The target is a DUF5680 domain-containing protein from Vibrionaceae.

Target sequence: MIGFTSESLYAFIVKAKANAYVARAPKCLPSRLGSHDIQFQEGRFQYLDSYFGGTDFLGQETVYFDGEPVWAMNYYGRIIEPSIFDGEKAGIVVLDSLSKLYETGHFLGDSVNETELGTYHDTNSGSVESFTGYEWIKFEGKKVYELHYHGGVIKP

Starting minibinder sequence: NKGGIMTKEEQIKFNLQMPYYALLRQLLRMLGKSREEIREIAAVASEKLLEMNAEELLKAVIEIKELVKANQ

In silico complex, binder last:
């Protein structure tokens, strides 16, 4: 028996994401050697984002309910055109774009955000239960950054 | 009400609750409990952990760690 609904899980994920990376939440003690971790909790839900790297990076977000992993998402991002676009610029664009998306109450659904440092794009398919997606930045006519992600509900 | 960034106190409590859950599940598996029994026990534990301050949580983690050790 699960003590939450898909709707409550989705709402928690959006709130957690809005109060983690994009809020510049302080990093906590690494859960894995060399990782960077960010946490969030509300009630019986707990969230952990744990990743490696900086300019190019790979990580995982996990949601726990009563300490049991119930949802997770993997992601890998990289700079494609380092001669004209670096990780700092990518971070600025991604943070601005994701914070605006989360303000709408969503983390899934196609989105586009124009900024001074390029245009952010995100496309995905599926639902909170099972999804895959792809985000990228276009700058000066080139794709300069990309990130692939996928995840869903964890069933025992 | 604060639905925002976690306070230092909340972060400390998070860092104590997570190992508590891990040790609790380890202990219950060592005692042969079923997946459903463990879920039910964890739900009750969750309600109690939410009411504890950081000092109480630390004591709880130490206690559960000793129980795991005693059952190895």
């Amino acid at each position: 028996m699960i003590g939450f609904t898909s709707e409550s899980l989705y709402a928690f994920i959006v709130k957690a994401k809005a109060n983690a990376y994009v809020a510049r939440a302080p990093k906590c003690l690494p859960s894995r050697l060399g990782s960077h971790d960010i946490q969030f909790q509300e009630g019986r839900f707990q969230y952990l984002d744990s990743y490696f790297g900086g300019t190019d990076f790979l990580g995982q977000e996990t949601v726990y309910f009563d300490g049991e992993p119930v949802w997770a998402m993997n992601y890998y991002g990289r700079i494609i055109e380092p001669s004209i676009f670096d990780g700092e610029k990518a971070g600025i664009v991604v943070l601005d774009s994701l914070s605006k998306l989360y303000e709408t109450g969503h983390f899934l659904g196609d989105s586009v955000n124009e900024t001074e440092l390029g245009t952010y794009h995100d496309t995905n398919s599926g639902s909170v239960e099972s999804f895959t997606g792809y985000e990228w930045i276009k700058f000066e006519g080139k794709k300069v950054y990309e990130l692939h992600y996928h995840g869903g509900v964890i069933k025992p | 009400n604060k639905g925002g960034i976690m306070t230092k106190e909340e972060q400390i409590k998070f860092n104590l609750q997570m190992p508590y859950y891990a040790l609790l599940r380890q202990l219950l598996r060592m005692l042969g409990k079923s997946r459903e029994e463990i879920r039910e026990i964890a739900a009750v534990a969750s309600e109690k952990l939410l009411e504890m301050n950081a000092e109480e949580l630390l004591k709880a983690v130490i206690e559960i760690k000793e129980l795991v050790k005693a059952n190895q």

Every structure and binding outcome described here is a computational prediction, not a measurement.

Round 1 changes the binder's G to V at position 3 and A to Y at position 43. Predicted binding is much weaker than for the starting design, the initial reference. Originally, loop residue G3 makes a backbone hydrogen bond with target N19, and A43 in helix 2 grazes target R44 and D66. The variant cannot be placed reliably; a stiffer loop or crowding by tyrosine could be responsible.

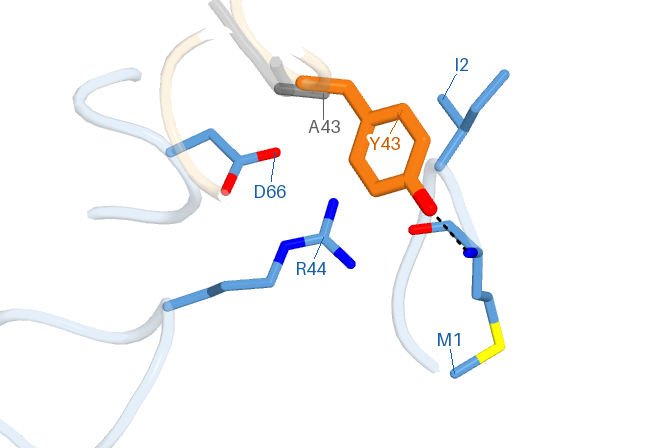
A to Y at position 43, with the old side chain gray, the new orange, and target M1, I2, R44 and D66 blue. The close-ups each come from a single predicted structure, whose polar contacts are dashed; the text goes by what most predictions agree on, which may be fewer bonds.

Round 2 pairs Q to S at position 17 with A to Y at position 43, and is predicted to weaken binding. Binder Q17, in helix 1, hydrogen-bonds to target Q41 and Q46. Serine may be too short to reach them, but the modelled complex is uncertain and tyrosine may again contribute.

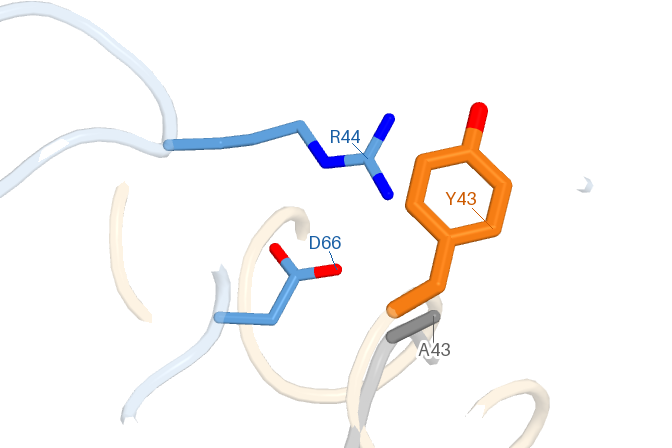
A to Y at position 43, beside target R44 and D66.

In round 3, Q to F at position 17 and R to V at position 25 are computed to be strongly unfavorable. The reference's R25, in helix 1, hydrogen-bonds to the backbone of target D66 and G67. No dependable arrangement emerges, plausibly because neither new side chain can donate hydrogen bonds.

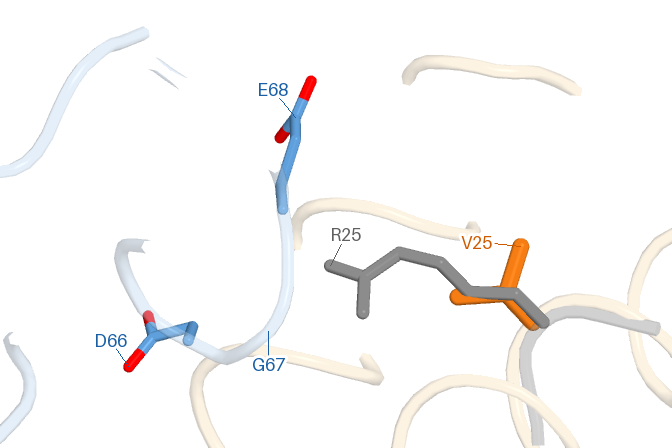
R to V at position 25 near target D66, G67 and E68, with the variant overlaid on the reference.

Round 4 introduces Q to N at position 11 and Q to R at position 17. Predicted binding is stronger, and this design becomes the reference. Where Q11 only brushes target P26 and Q39, the shorter N11 hydrogen-bonds to Q39. R17 gives up glutamine's hydrogen bonds, but binder E10 gains a backbone hydrogen bond with target Q41, and binder M18 settles against target Q46 and G67. These gains may outweigh the loss.

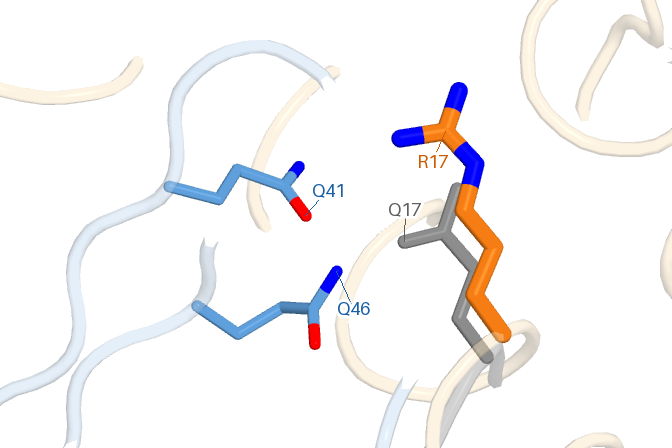
Q to R at position 17, with target Q41 and Q46.

Round 5, with F to Q at position 14 and Y to A at position 21, is predicted to weaken binding greatly. Both original rings project from helix 1: F14 lies against target strand residues Q39, F40, Q41 and Q46, and Y21 covers the target loop at D66 and G67. Losing these broad surfaces may explain why the variant's placement is uncertain.

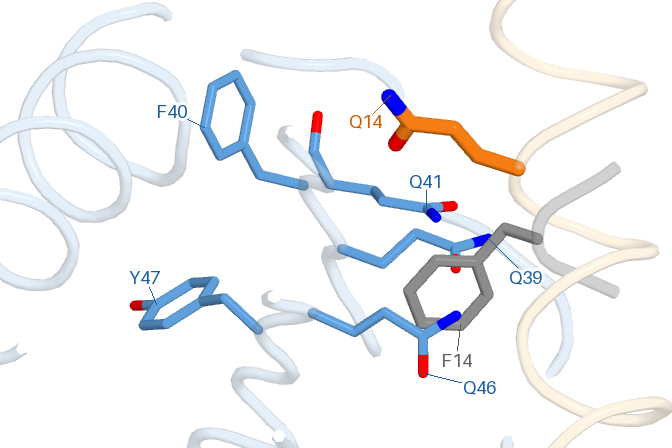
F to Q at position 14, with target Q39, F40, Q41, Q46 and Y47.

Round 6 makes E to Y at position 10 and R to K at position 17, and predicted binding is far weaker. In the reference, both residues meet target Q41, E10 through a backbone hydrogen bond and R17 only marginally. The variant has no reliable binding geometry, and these contacts do not explain so large an effect.

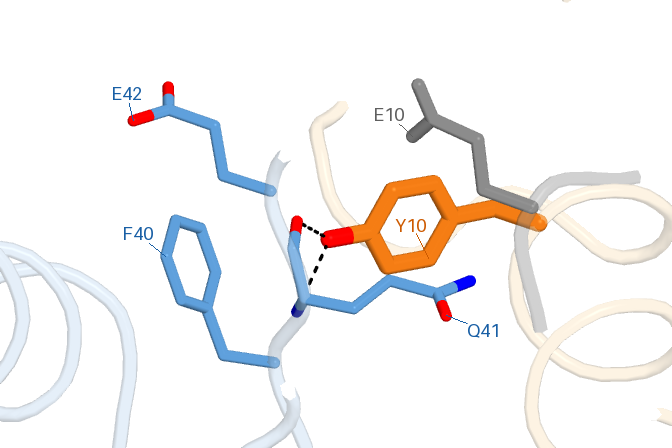
E to Y at position 10, near target F40, Q41 and E42.

In round 7, Y to R at position 21 and L to W at position 50 are computed to be highly unfavorable. Binder Y21 rests on target D66 and G67, and L50, in helix 2, on target G43. The new complex is uncertain; flexible arginine may replace a ring poorly, or tryptophan may be too bulky.

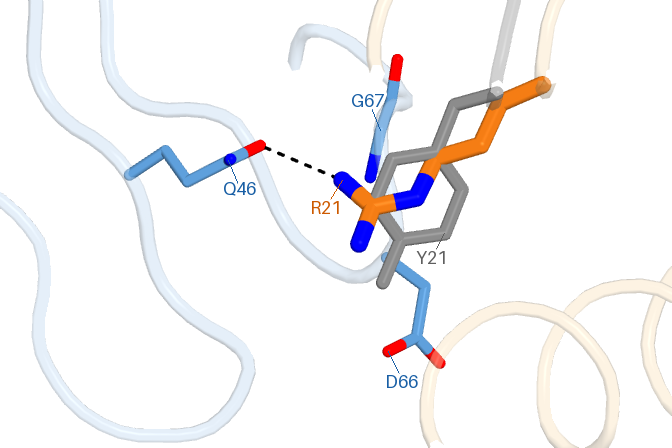
Y to R at position 21, with target Q46, D66 and G67.

Round 8 combines F to V at position 14 with A to R at position 43, giving much weaker predicted binding. V14 still meets target Q39 and Q41 but no longer reaches F40 or Q46, suggesting that hydrophobicity without size is insufficient. Binder R43 presses against target R44, bringing like charges together, and binder E10 loses its backbone hydrogen bond.

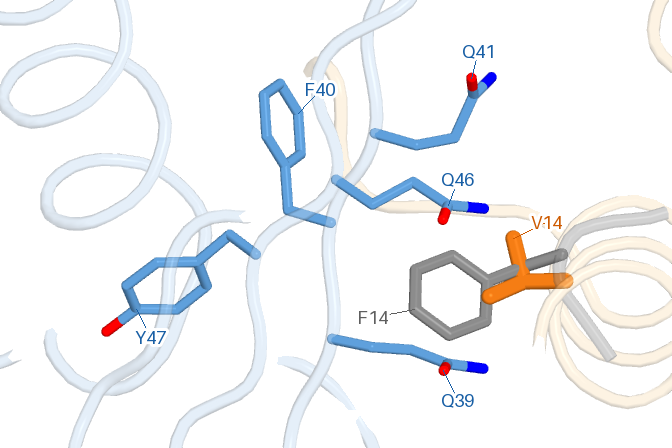
F to V at position 14, with target Q39, F40, Q41, Q46 and Y47.

Round 9 changes F to N at position 14, N to Y at position 15 and E to K at position 36. Together they are predicted to weaken binding sharply. They remove the F14 ring and the N15 amide that hydrogen-bonds to target Q39, whereas E36 has no lasting target contact. The first two changes seem likelier causes, though the variant cannot be positioned with confidence.

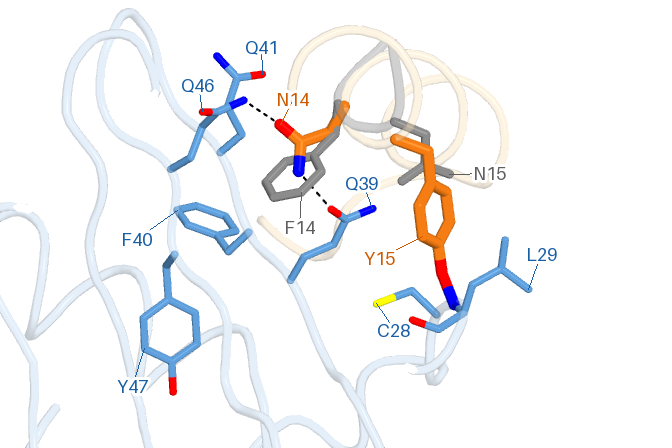
F to N at position 14 and N to Y at position 15, with target residues including Q39, F40 and Q41.

With E to D at position 10 and Y to Q at position 21, round 10 is computed to be strongly unfavorable. D10 loses the backbone hydrogen bond with target Q41, and binder M6 also leaves that residue. Q21 stays against target D66 and G67 and adds a hydrogen bond to the D66 backbone, which apparently does not compensate.

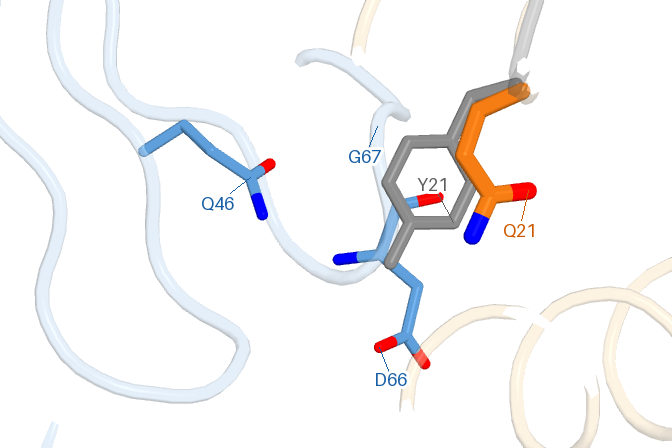
Y to Q at position 21, with target Q46, D66 and G67.

Round 11 introduces I to P at position 5, Y to H at position 21 and R to D at position 25. Predicted binding is far weaker. P5 extends the loop's contact from target A25 to A23 and P26, and H21 keeps tyrosine's contacts while hydrogen-bonding to the target D66 backbone. D25, however, loses arginine's hydrogen bond to that backbone and its salt bridge with target E68, and may be repelled by this acidic patch.

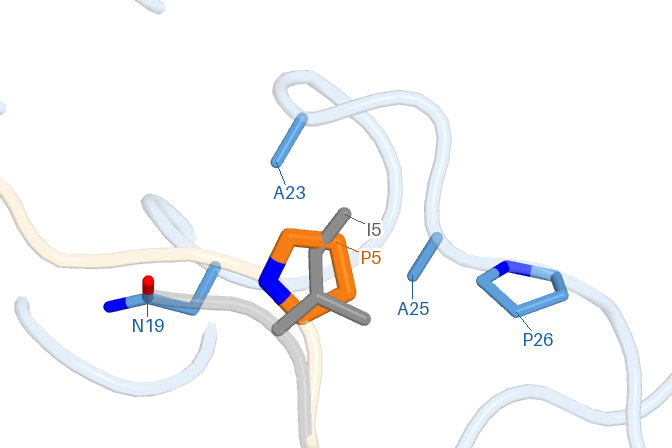
I to P at position 5, with target N19, A23, A25 and P26.

In round 12, K to N at position 13 and E to W at position 36 are predicted to weaken binding. Before and after, position 13 only skims target Q41 and position 36 has no persistent partner. Binder R39 trades a hydrogen bond to the target M1 backbone for a salt bridge with target E68. The contacts offer no clear explanation.

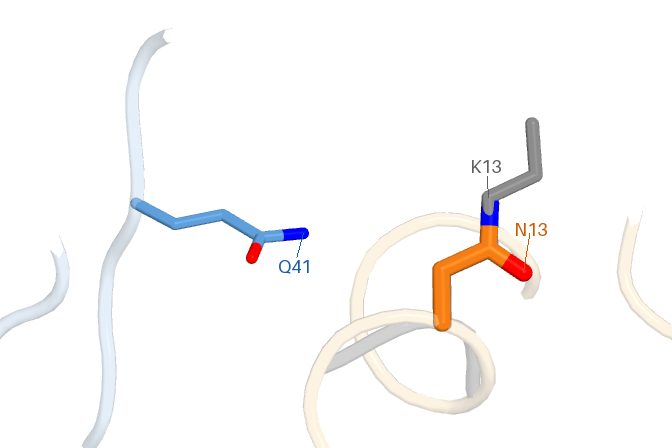
K to N at position 13, beside target Q41.

Round 13 makes Y to A at position 21 and R to E at position 25, and predicted binding is much weaker. The ring covering target D66 and G67 disappears, and a negative charge replaces the salt-bridge partner of target E68. Lost packing and repulsion are plausible causes, although the resulting geometry is unreliable.

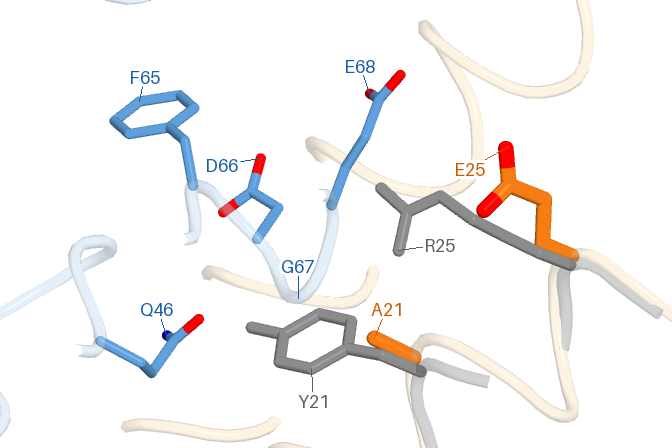
R to E at position 25 and Y to A at position 21, overlaid on the reference, with target residues including D66, G67 and E68.

Round 14 pairs I to M at position 5 with Y to F at position 21. The pair is predicted to strengthen binding and is carried into the reference. M5 reaches target P26 as well as A25, while F21 retains the contacts with target D66 and G67, suggesting that the hydroxyl is dispensable. Elsewhere, binder F14 gains contact with target Y47, R17 hydrogen-bonds to the target G43 backbone, and E47 forms a salt bridge with target R44. Neither change can be credited alone.

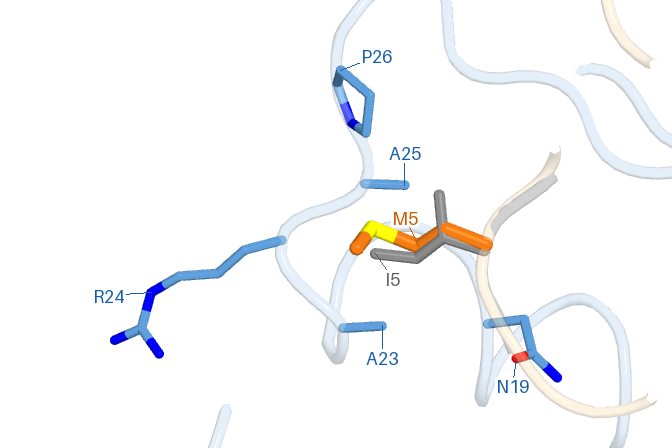
I to M at position 5, with target residues including A23, A25 and P26.

Round 15 changes M to I at position 5, R to M at position 35 and V to K at position 44. Predicted binding is essentially unchanged, so the reference stands. I5 touches target A23 instead of A25 and P26, M35 replaces arginine against target P156, and binder position 44 still lacks a stable contact. The exchanges appear roughly equivalent.

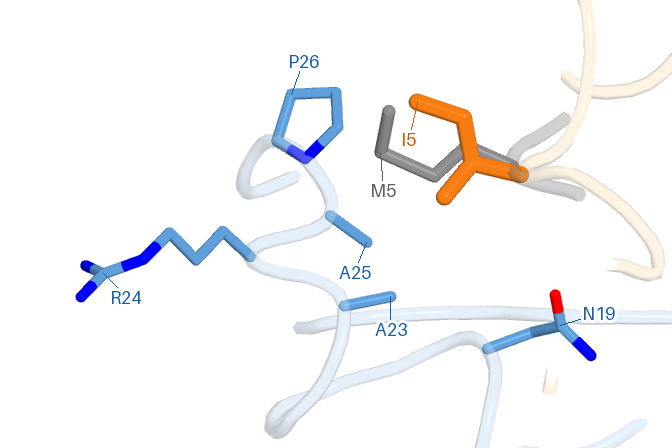
M to I at position 5, with target residues including A23, A25 and P26.

In round 16, P to A at position 19, E to K at position 51 and L to A at position 67 are computed to be favorable, and the variant becomes the reference. These positions, in helices 1, 2 and 3 respectively, do not consistently touch the target before or after. Removing proline may regularize helix 1, but that effect is not isolated. Binder F14 gains a backbone hydrogen bond with target Q46 while leaving target F40, and R17 comes against Q46. Binder R39 gains a salt bridge with target E68 as binder E47 loses its own.

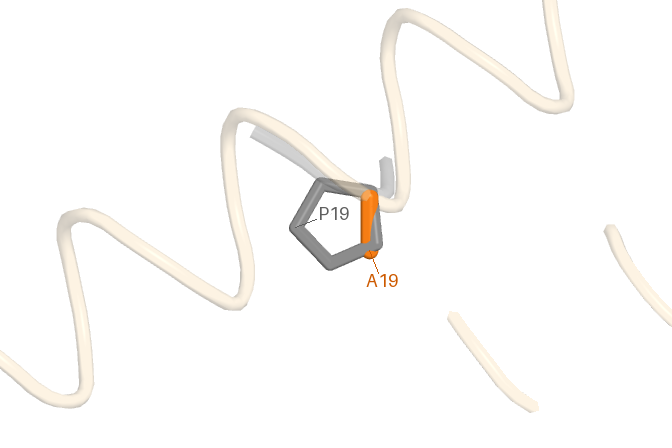
P to A at position 19, with no target residue near enough to draw.

The round 16 design is the best overall, with far stronger predicted binding than the start. It carries the changes from rounds 4, 14 and 16: M5, N11, R17, A19, F21, K51 and A67.

Final sequence: NKGGMMTKEENIKFNLRMAYFALLRQLLRMLGKSREEIREIAAVASEKLLKMNAEELLKAVIEIKEAVKANQ

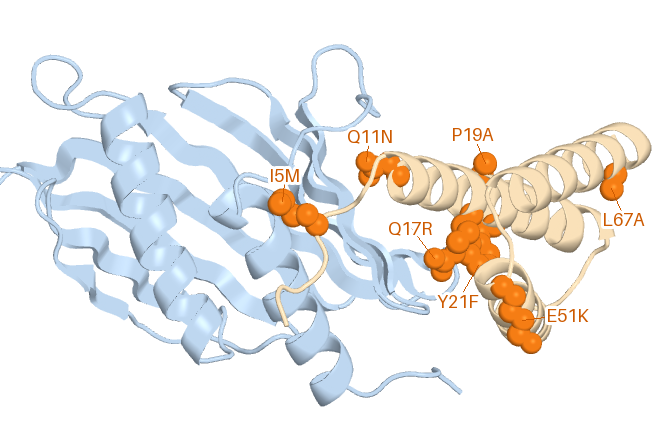
The final complex, with the target pale blue, the binder pale orange and side chains that differ from the start as orange spheres.

Because every round combines changes, preferences at single positions are inferences. The predictions favor an interface carried by binder helix 1, with phenylalanine at position 14 against target Q39, Q41, Q46 and Y47, methionine at 18 against target Q46 and Y64, and phenylalanine or tyrosine at 21 over target D66 and G67. Around this core, they favor asparagines at 11 and 15 to hydrogen-bond with target Q39, arginine at 17 to reach target Q41 and G43, and arginine at 25 for the acidic target stretch from D66 to E68. Hydrophobic residues at binder positions 5, 6 and 50 add packing, while binder R39 and S46 supply polar partners for target E68 and D66. The predictions disfavor designs with small or polar replacements for the rings at 14 and 21, acidic residues or valine at 25, bulky residues at 43, or tyrosine or aspartate at 10.